# Nanobody variants against a Pasteurellaceae nucleotidyltransferase domain protein

The target was the polymerase beta nucleotidyltransferase domain-containing protein from Pasteurellaceae.

Target sequence: MDNFGLSIRATETIQNILKKYPEVEQAIIYGSRAKGNYREGSDIDLTLKGNHLTRSILSKIWLDLDDSNSPYLFDLSIYHELSNQDLVEHINRVGKLFYQRIT

Starting nanobody, numbered sequentially along the chain: EVQLVESGGGLVQPGGSLTLSCAASGSISSIILSAWYRQAPGKKRELVAGIYIDGDLSYADSVKGRFTISRDNAKNSVYLQMNSLRAEDTAVYYCAVMTLVVLIKFHWGQGTLVTVSS

In silico complex, binder last:
Amino acid sequence: MDNFGLSIRATETIQNILKKYPEVEQAIIYGSRAKGNYREGSDIDLTLKGNHLTRSILSKIWLDLDDSNSPYLFDLSIYHELSNQDLVEHINRVGKLFYQRIT
Amino acid sequence: EVQLVESGGGLVQPGGSLTLSCAASGSISSIILSAWYRQAPGKKRELVAGIYIDGDLSYADSVKGRFTISRDNAKNSVYLQMNSLRAEDTAVYYCAVMTLVVLIKFHWGQGTLVTVSS
Repeated sequence: MDNFGLSIRATETIQNILKKYPEVEQAIIYGSRAKGNYREGSDIDLTLKGNHLTRSILSKIWLDLDDSNSPYLFDLSIYHELSNQDLVEHINRVGKLFYQRIT
Repeated sequence: EVQLVESGGGLVQPGGSLTLSCAASGSISSIILSAWYRQAPGKKRELVAGIYIDGDLSYADSVKGRFTISRDNAKNSVYLQMNSLRAEDTAVYYCAVMTLVVLIKFHWGQGTLVTVSS
């Protein structure tokens, strides 16, 4: 199955970081990796869903990803804070579930 | 656009103290994290200290108890008080801010050199 061009190790690293933050209910991958037209160096575009997500929590997640020695660049956002209509429509059309919290 | 102006670096003896300052200007209302990073020769850049928008603080283990980050919102400035300096603290120190308008963006100062040597 398509893993959005990510190794199993990279996927586990990202998901394990997200698990640390119970406020993250889902992460949706979008952009070229979700469409399948990515290049090896393409950014990882993630939007996070959760009723209790805050900007402070987003910054903590970003720093953990940066500290993980990942070779990837991350574009992170909070879905319910997005105001760009074209971006929201893109995510709703092509976005794919990357992570779902299980509790 | 955010602009960062760092100051306070220099040469200091082991056990000494320095205060680094970072003044932010421009589109500063979107800042969600203000931080100091450092990079020593041959090493990757590392987070030294950070202040999150909710007031929480973060420190690298190697500087806990010796360094203190603080913020003056009226001056849009962030400070790093560095005490009990050691040779391994020698690095270029970078002020950094994280902004969120739509996506996270990271903004860097030009860096200020701190040298700890006898």

All structures and binding outcomes below were computed, and none was tested by experiment.

## Arginine in place of Ile32

With arginine in place of Ile32 in CDR1, the nanobody ranked far worse than the starting design, which remained the incumbent. The isoleucine had rested against target Arg55 and Ser59, whereas the variant could not be placed reliably on the target. Repulsion between the new positive charge and Arg55 was a plausible cause.

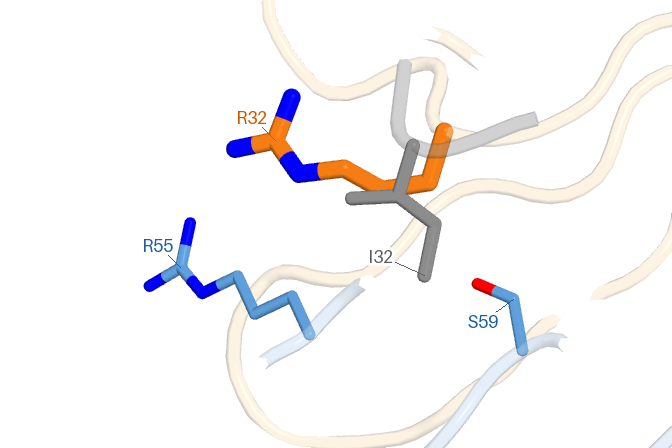
Arginine (orange) in place of Ile32 (gray), with target Arg55 and Ser59 in blue. Only one of the repeated predictions is pictured each time, with dashes for its possible hydrogen bonds; the description keeps to bonds found in a majority of the models.

## Isoleucine in place of Leu100

Isoleucine in place of Leu100 in CDR3 was predicted to diminish binding. Leu100 had lain against target Arg55 and Leu58, with a backbone hydrogen bond to Arg55. The variant gave no dependable model, so it could only be inferred that branching closer to the backbone suited this site less well. Leucine was retained.

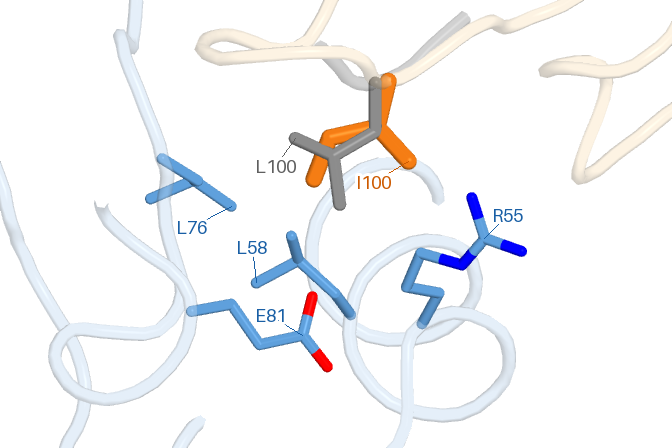
Isoleucine in place of Leu100, with target Arg55, Leu58, Leu76 and Glu81.

## Glutamine in place of Asp54 and tyrosine in place of Asp56

Glutamine in place of Asp54 and tyrosine in place of Asp56, both in CDR2, produced a large predicted loss and were dropped. Each aspartate had formed a salt bridge with target Lys60, and Asp54 had also touched and hydrogen-bonded to target Ser56. The new binding geometry was uncertain. Removing the negative charge around Lys60 probably mattered, but the effects of the mutations could not be separated.

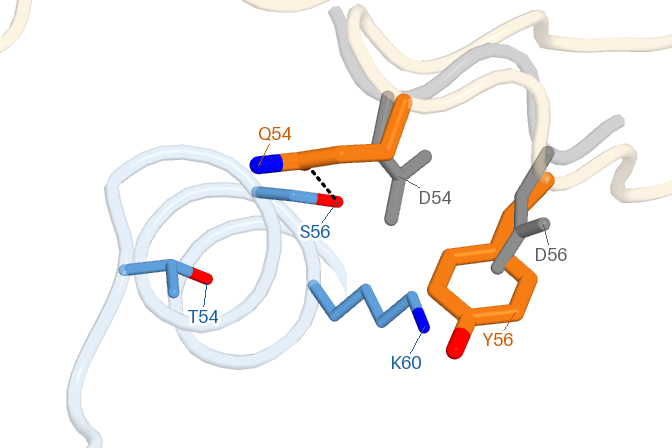
Glutamine in place of Asp54 and tyrosine in place of Asp56, with target Thr54, Ser56 and Lys60.

## Arginine in place of Ser58

The variant with arginine in place of Ser58 in CDR2 ranked far better and became the incumbent. Serine had made no persistent contact. Arginine lay against target Leu63 and formed salt bridges with Asp64 and Asp67 on the same helical stretch. Its long, positively charged side chain apparently reached an acidic patch that serine could not engage.

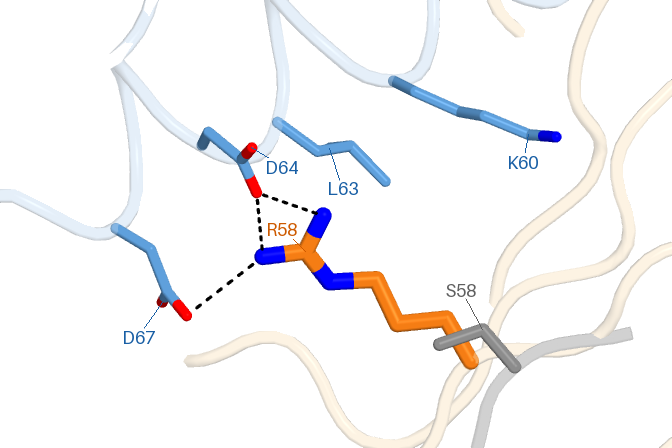
Arginine in place of Ser58, with target Lys60, Leu63, Asp64 and Asp67.

## Leucine in place of Arg58

Leucine in place of Arg58 was expected to give a much weaker binder than the new incumbent. It only grazed target Leu63, and the salt bridges to Asp64 and Asp67 disappeared. A shorter, purely hydrophobic side chain seemed unable to stand in for arginine.

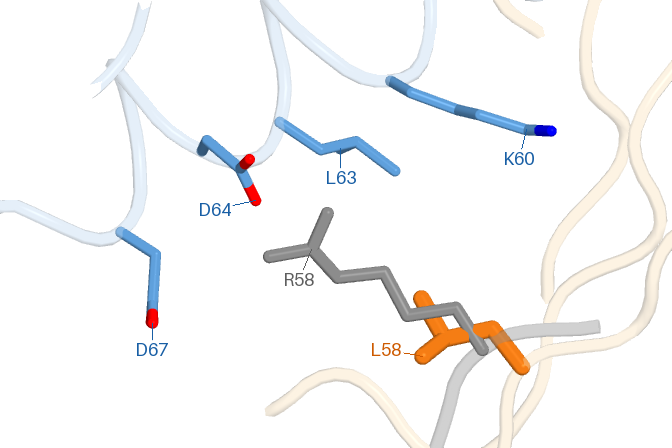
Leucine in place of Arg58, with target Lys60, Leu63, Asp64 and Asp67.

## Phenylalanine in place of Arg58

With phenylalanine in place of Arg58, the design ranked far worse. The ring found no stable partner, giving up arginine's contacts with target Leu63, Asp64 and Asp67. Binder framework residue Leu47 came into contact with Leu63 but did not compensate, suggesting that bulk without charge was insufficient at position 58.

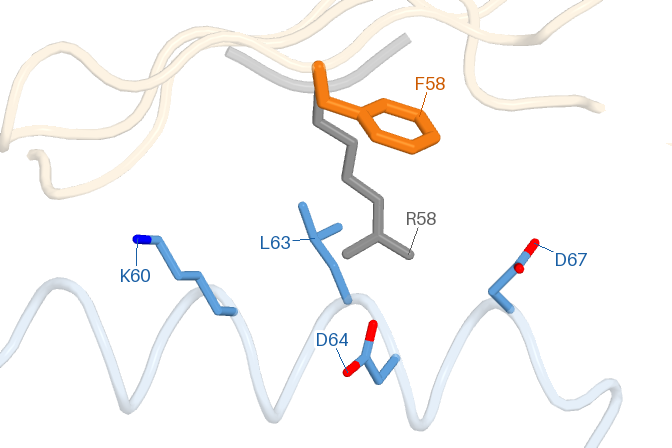
Phenylalanine in place of Arg58, with target Lys60, Leu63, Asp64 and Asp67.

## Glycine in place of Arg58

Glycine in place of Arg58 was predicted to diminish binding sharply. Without a side chain, the position no longer engaged the target. Nearby, binder Asp54 lost its salt bridge to target Lys60, and binder Asp56 stopped resting against that lysine. Added backbone flexibility may have unsettled CDR2.

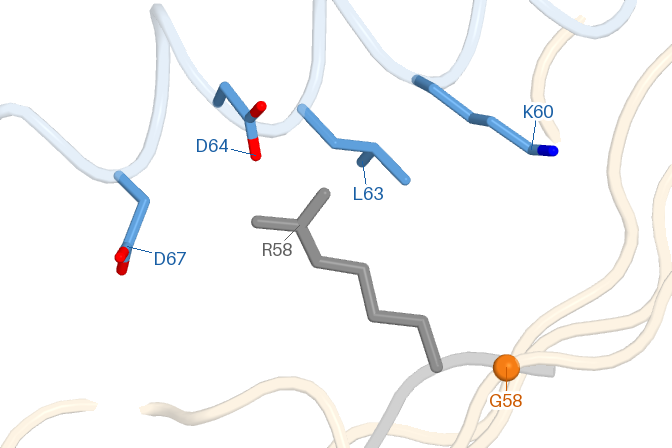
Glycine in place of Arg58, with target Lys60, Leu63, Asp64 and Asp67.

## Tyrosine in place of Asp56 and methionine in place of Leu103

A variant combining tyrosine in place of Asp56 in CDR2 with methionine in place of Leu103 in CDR3 was predicted to bind far worse. Tyrosine stayed against target Lys60 but could not form the salt bridge. Methionine gave up leucine's contact with target Asp75 and only brushed Tyr30 and Leu76. Either mutation could have caused the loss, and neither was kept.

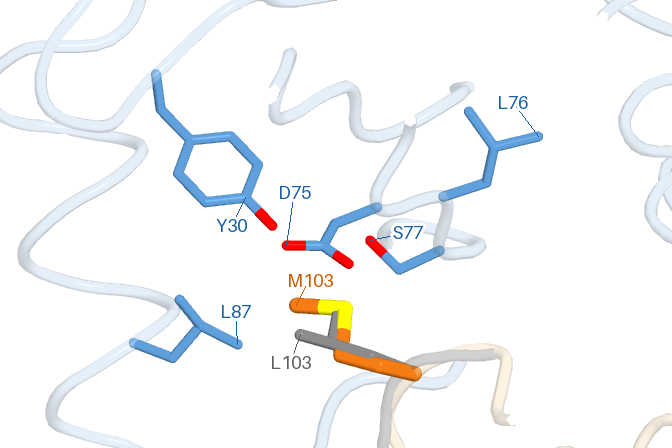
Methionine in place of Leu103, with target Tyr30, Asp75, Leu76, Ser77 and Leu87.

## Aspartate in place of Ile32

Aspartate in place of Ile32 ranked worse than the incumbent. A salt bridge to target Arg55 replaced the packing against Arg55 and Ser59. Binder Ser30 and Tyr37 gained hydrogen bonds to target Arg55 and Asp66, respectively, and binder Leu47 met target Leu63, while binder Leu103 left target Asp75. The new polar contacts apparently did not repay the lost packing, perhaps because stripping water from a charged group is costly.

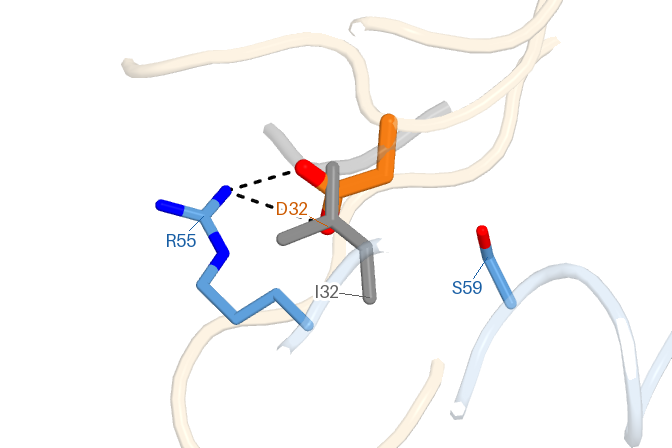
Aspartate in place of Ile32, with target Arg55 and Ser59.

## Threonine in place of Arg58

Threonine in place of Arg58 led to a predicted loss, so arginine stayed. Like the original serine, this small polar residue made no lasting contact, consistent with a need for both reach and positive charge near target Asp64 and Asp67. The contacts did not explain why the penalty was milder than with leucine, phenylalanine or glycine.

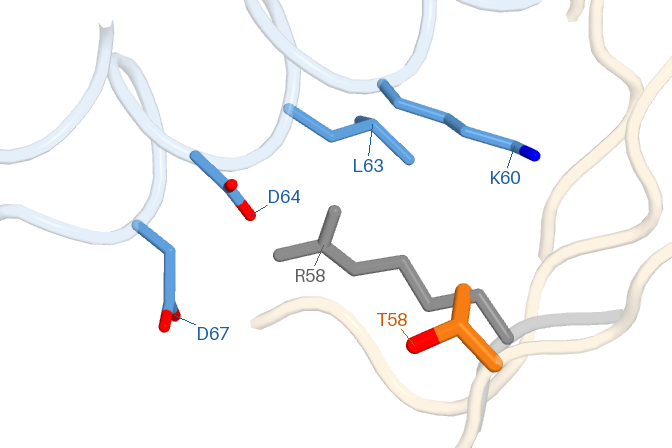
Threonine in place of Arg58, with target Lys60, Leu63, Asp64 and Asp67.

## Threonine in place of Ile32 and histidine in place of Tyr52

With threonine in place of Ile32 in CDR1 and histidine in place of Tyr52 in CDR2, the nanobody was expected to be a weaker binder. Threonine still touched target Arg55 but no longer Ser59. Histidine kept tyrosine's contacts with target Ser59 and Lys60 and added a hydrogen bond to Ser59, but it lost Leu63, which binder Leu47 now touched. Reduced nonpolar contact at either position may have been responsible, and both mutations were set aside.

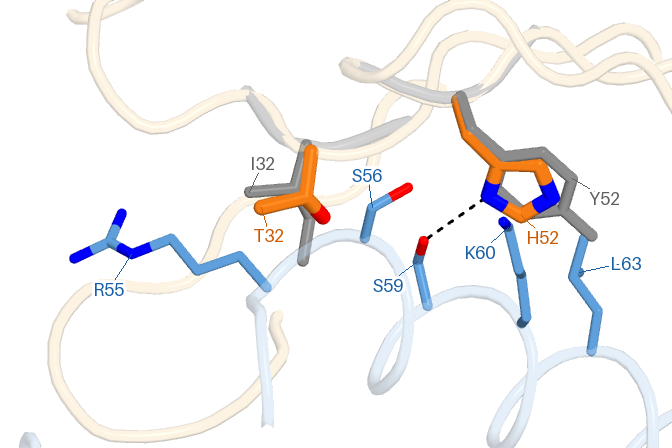
Histidine in place of Tyr52 and threonine in place of Ile32, with target Arg55, Ser56, Ser59, Lys60 and Leu63.

## Isoleucine in place of Leu33

Isoleucine in place of Leu33 in CDR1 ranked worse and was not adopted. It preserved the contact with target Leu63 and added Ser59. In the binder framework, Tyr37 hydrogen-bonded to target Asp66, and Leu47 settled against target Leu63 and Asp67. However, neighboring Ile32 lost its hold on target Arg55. That loss may have outweighed the additions, although the contacts gave no clear explanation.

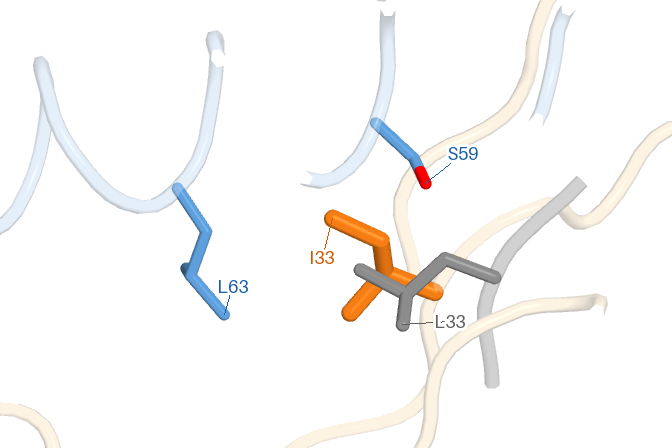
Isoleucine in place of Leu33, with target Ser59 and Leu63.

## Tyrosine in place of Ile32

Tyrosine in place of Ile32 left predicted binding about the same, and the incumbent stood. The ring lay against target Arg55 and Ser56. Binder Leu47 gained contact with target Leu63 and Asp67, and binder Val101 made a backbone hydrogen bond to Arg55. In exchange, CDR2 loosened: Tyr52 left target Ser59, Ile53 left target Ser56, and Asp54 lost its hydrogen bond to Ser56. These changes appeared to cancel out.

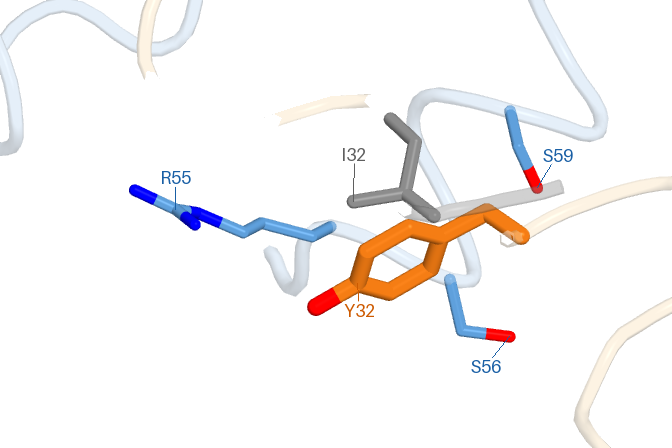
Tyrosine in place of Ile32, with target Arg55, Ser56 and Ser59.

## Glutamine in place of Val102 and threonine in place of Leu103

Glutamine in place of Val102 and threonine in place of Leu103, both in CDR3, were together predicted to boost binding and were carried forward. Valine had only skimmed target Ser77, Leu82 and Leu87. Glutamine reached a target loop, hydrogen-bonding to the backbone of Ser83 and Asn84 and to the Ser83 side chain while resting against Asn84. Threonine kept leucine's contact with target Asp75, added a hydrogen bond to it and touched Leu76. Polar groups seemed to suit this region, though neither mutation was examined alone.

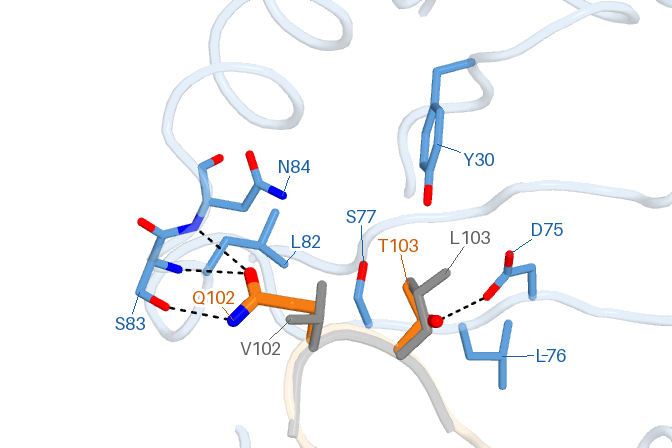
Glutamine in place of Val102 and threonine in place of Leu103, with target Tyr30, Asp75, Leu76, Ser77, Leu82, Ser83 and Asn84.

## Aspartate in place of Tyr52

The variant with aspartate in place of Tyr52 ranked better and took over as the incumbent. Tyrosine had covered target Ser59, Lys60 and Leu63. Aspartate instead formed a salt bridge with Lys60 and sat against target Ser56, to which it hydrogen-bonded. Binder Asp54 gave up its equivalent polar bonds, binder Arg58 lost its bridge to target Asp67, and binder Leu47 moved against Leu63. Position 52 may have been better placed than position 54 to present a carboxylate to Ser56 and Lys60.

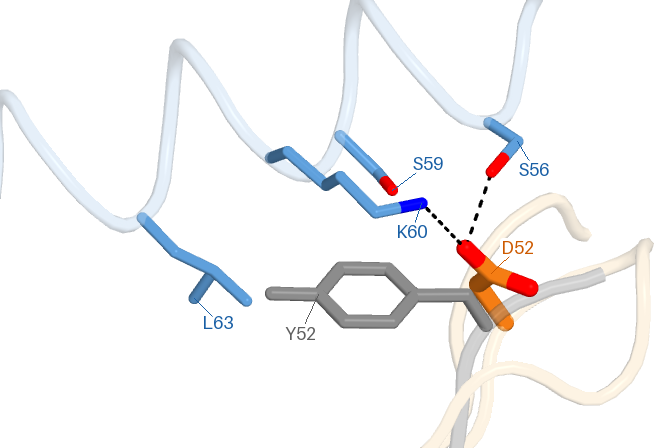
Aspartate in place of Tyr52, with target Ser56, Ser59, Lys60 and Leu63.

## Valine in place of Ile104

Valine in place of Ile104 in CDR3 ranked about level with the incumbent, which was kept. The smaller residue lost contact with target Trp62 but still nestled against Leu58 and Leu76, and the main-chain hydrogen bond with Leu76 survived. Isoleucine's extra carbon therefore seemed to contribute little.

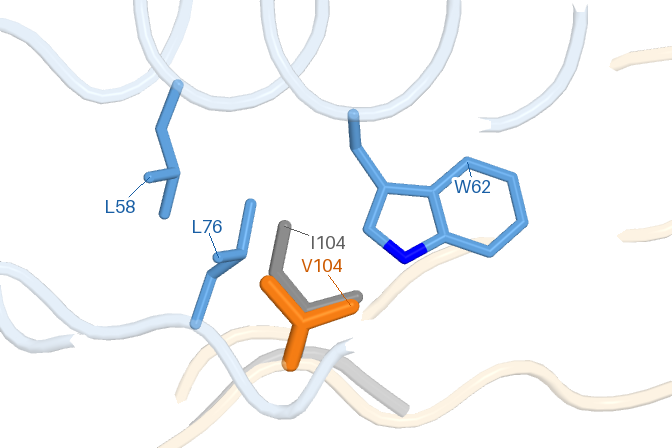
Valine in place of Ile104, with target Leu58, Trp62 and Leu76.

## Methionine in place of Phe106

Methionine in place of Phe106 in CDR3 brought a predicted gain and was adopted. Both side chains leaned on target Trp62, and the only new contact was a hydrogen bond from binder Tyr37 to target Asp66. Flexible methionine may have fitted the tryptophan more closely. The Tyr37 bond was an uncertain explanation, since it had also appeared in variants that ranked worse.

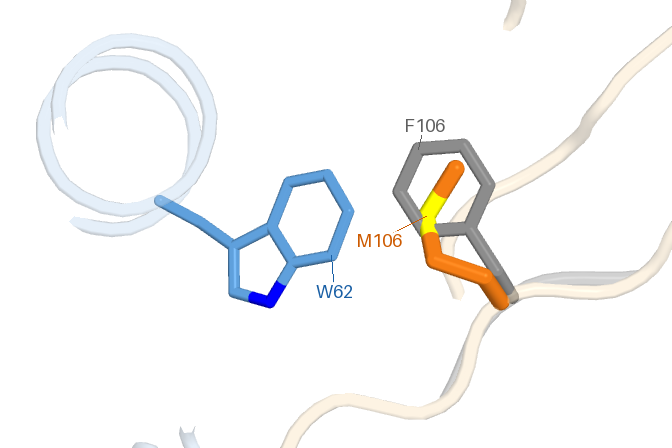
Methionine in place of Phe106, with target Trp62.

## Isoleucine in place of Thr103

With isoleucine in place of Thr103, predicted binding was essentially unchanged, and threonine remained. In the incumbent, Thr103 by now touched only target Leu76. Isoleucine contacted target Asp75 and Leu87 instead, and binder Gln102 picked up target Leu82. A hydroxyl at position 103 thus appeared dispensable in this background.

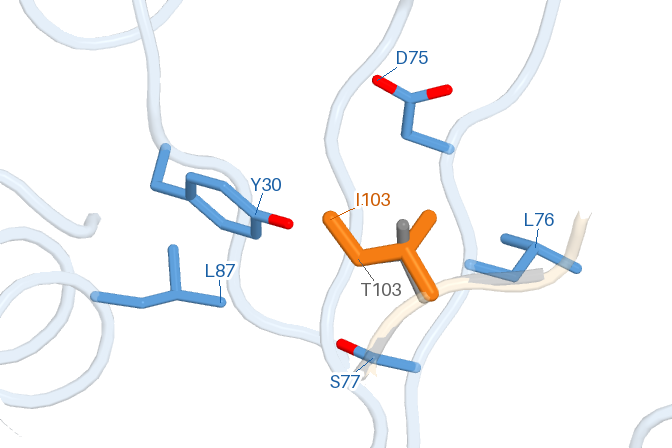
Isoleucine in place of Thr103, with target Tyr30, Asp75, Leu76, Ser77 and Leu87.

## The combined mutations

The best design carried aspartate in place of Tyr52, arginine in place of Ser58, glutamine in place of Val102, threonine in place of Leu103 and methionine in place of Phe106. It ranked far better than the starting nanobody, and its interface was predicted with confidence.

Final sequence: EVQLVESGGGLVQPGGSLTLSCAASGSISSIILSAWYRQAPGKKRELVAGIDIDGDLRYADSVKGRFTISRDNAKNSVYLQMNSLRAEDTAVYYCAVMTLVQTIKMHWGQGTLVTVSS

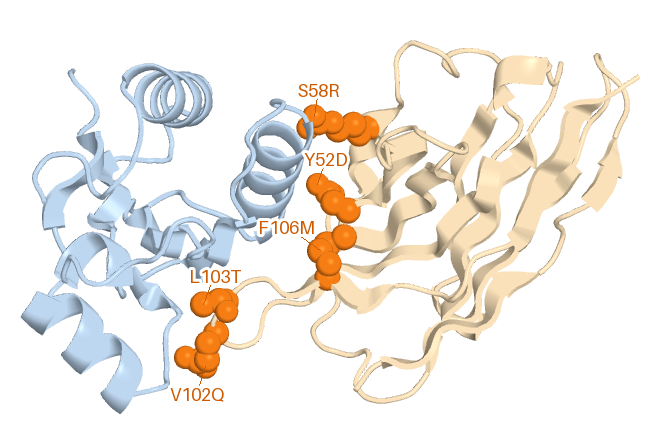
The final complex, with the target in pale blue, the binder in pale orange and the side chains that differ from the start as orange spheres.

## What the predictions favored

The predictions favored a CDR2 that complemented the charges along the target's helical face. The clearest preference was for arginine at binder position 58, lying across target Leu63 and reaching Asp64. Aspartates at binder positions 52 and 56 paired with target Lys60, while positions 52 to 54 gathered around target Ser56.

Hydrophobic packing carried much of the remaining interface. Binder Ile32 and Leu100 rested on target Arg55, binder Leu33 and Leu47 on target Leu63, and binder Met98, Ile104 and Met106 on target Trp62. Position 106 favored methionine over phenylalanine. Position 32 tolerated tyrosine, and position 104 accepted valine, which preserved the backbone pairing with target Leu76. Toward the target's Ser83 and Asn84, the favored arrangement was a hydrogen-bonding glutamine at binder position 102 beside either threonine or isoleucine at 103.

The predictions argued against uncharged residues at binder position 58, a charge of either sign at 32, and isoleucine in place of Leu33 or Leu100. Variants that removed binder Asp56 also ranked far worse, although that mutation was never isolated.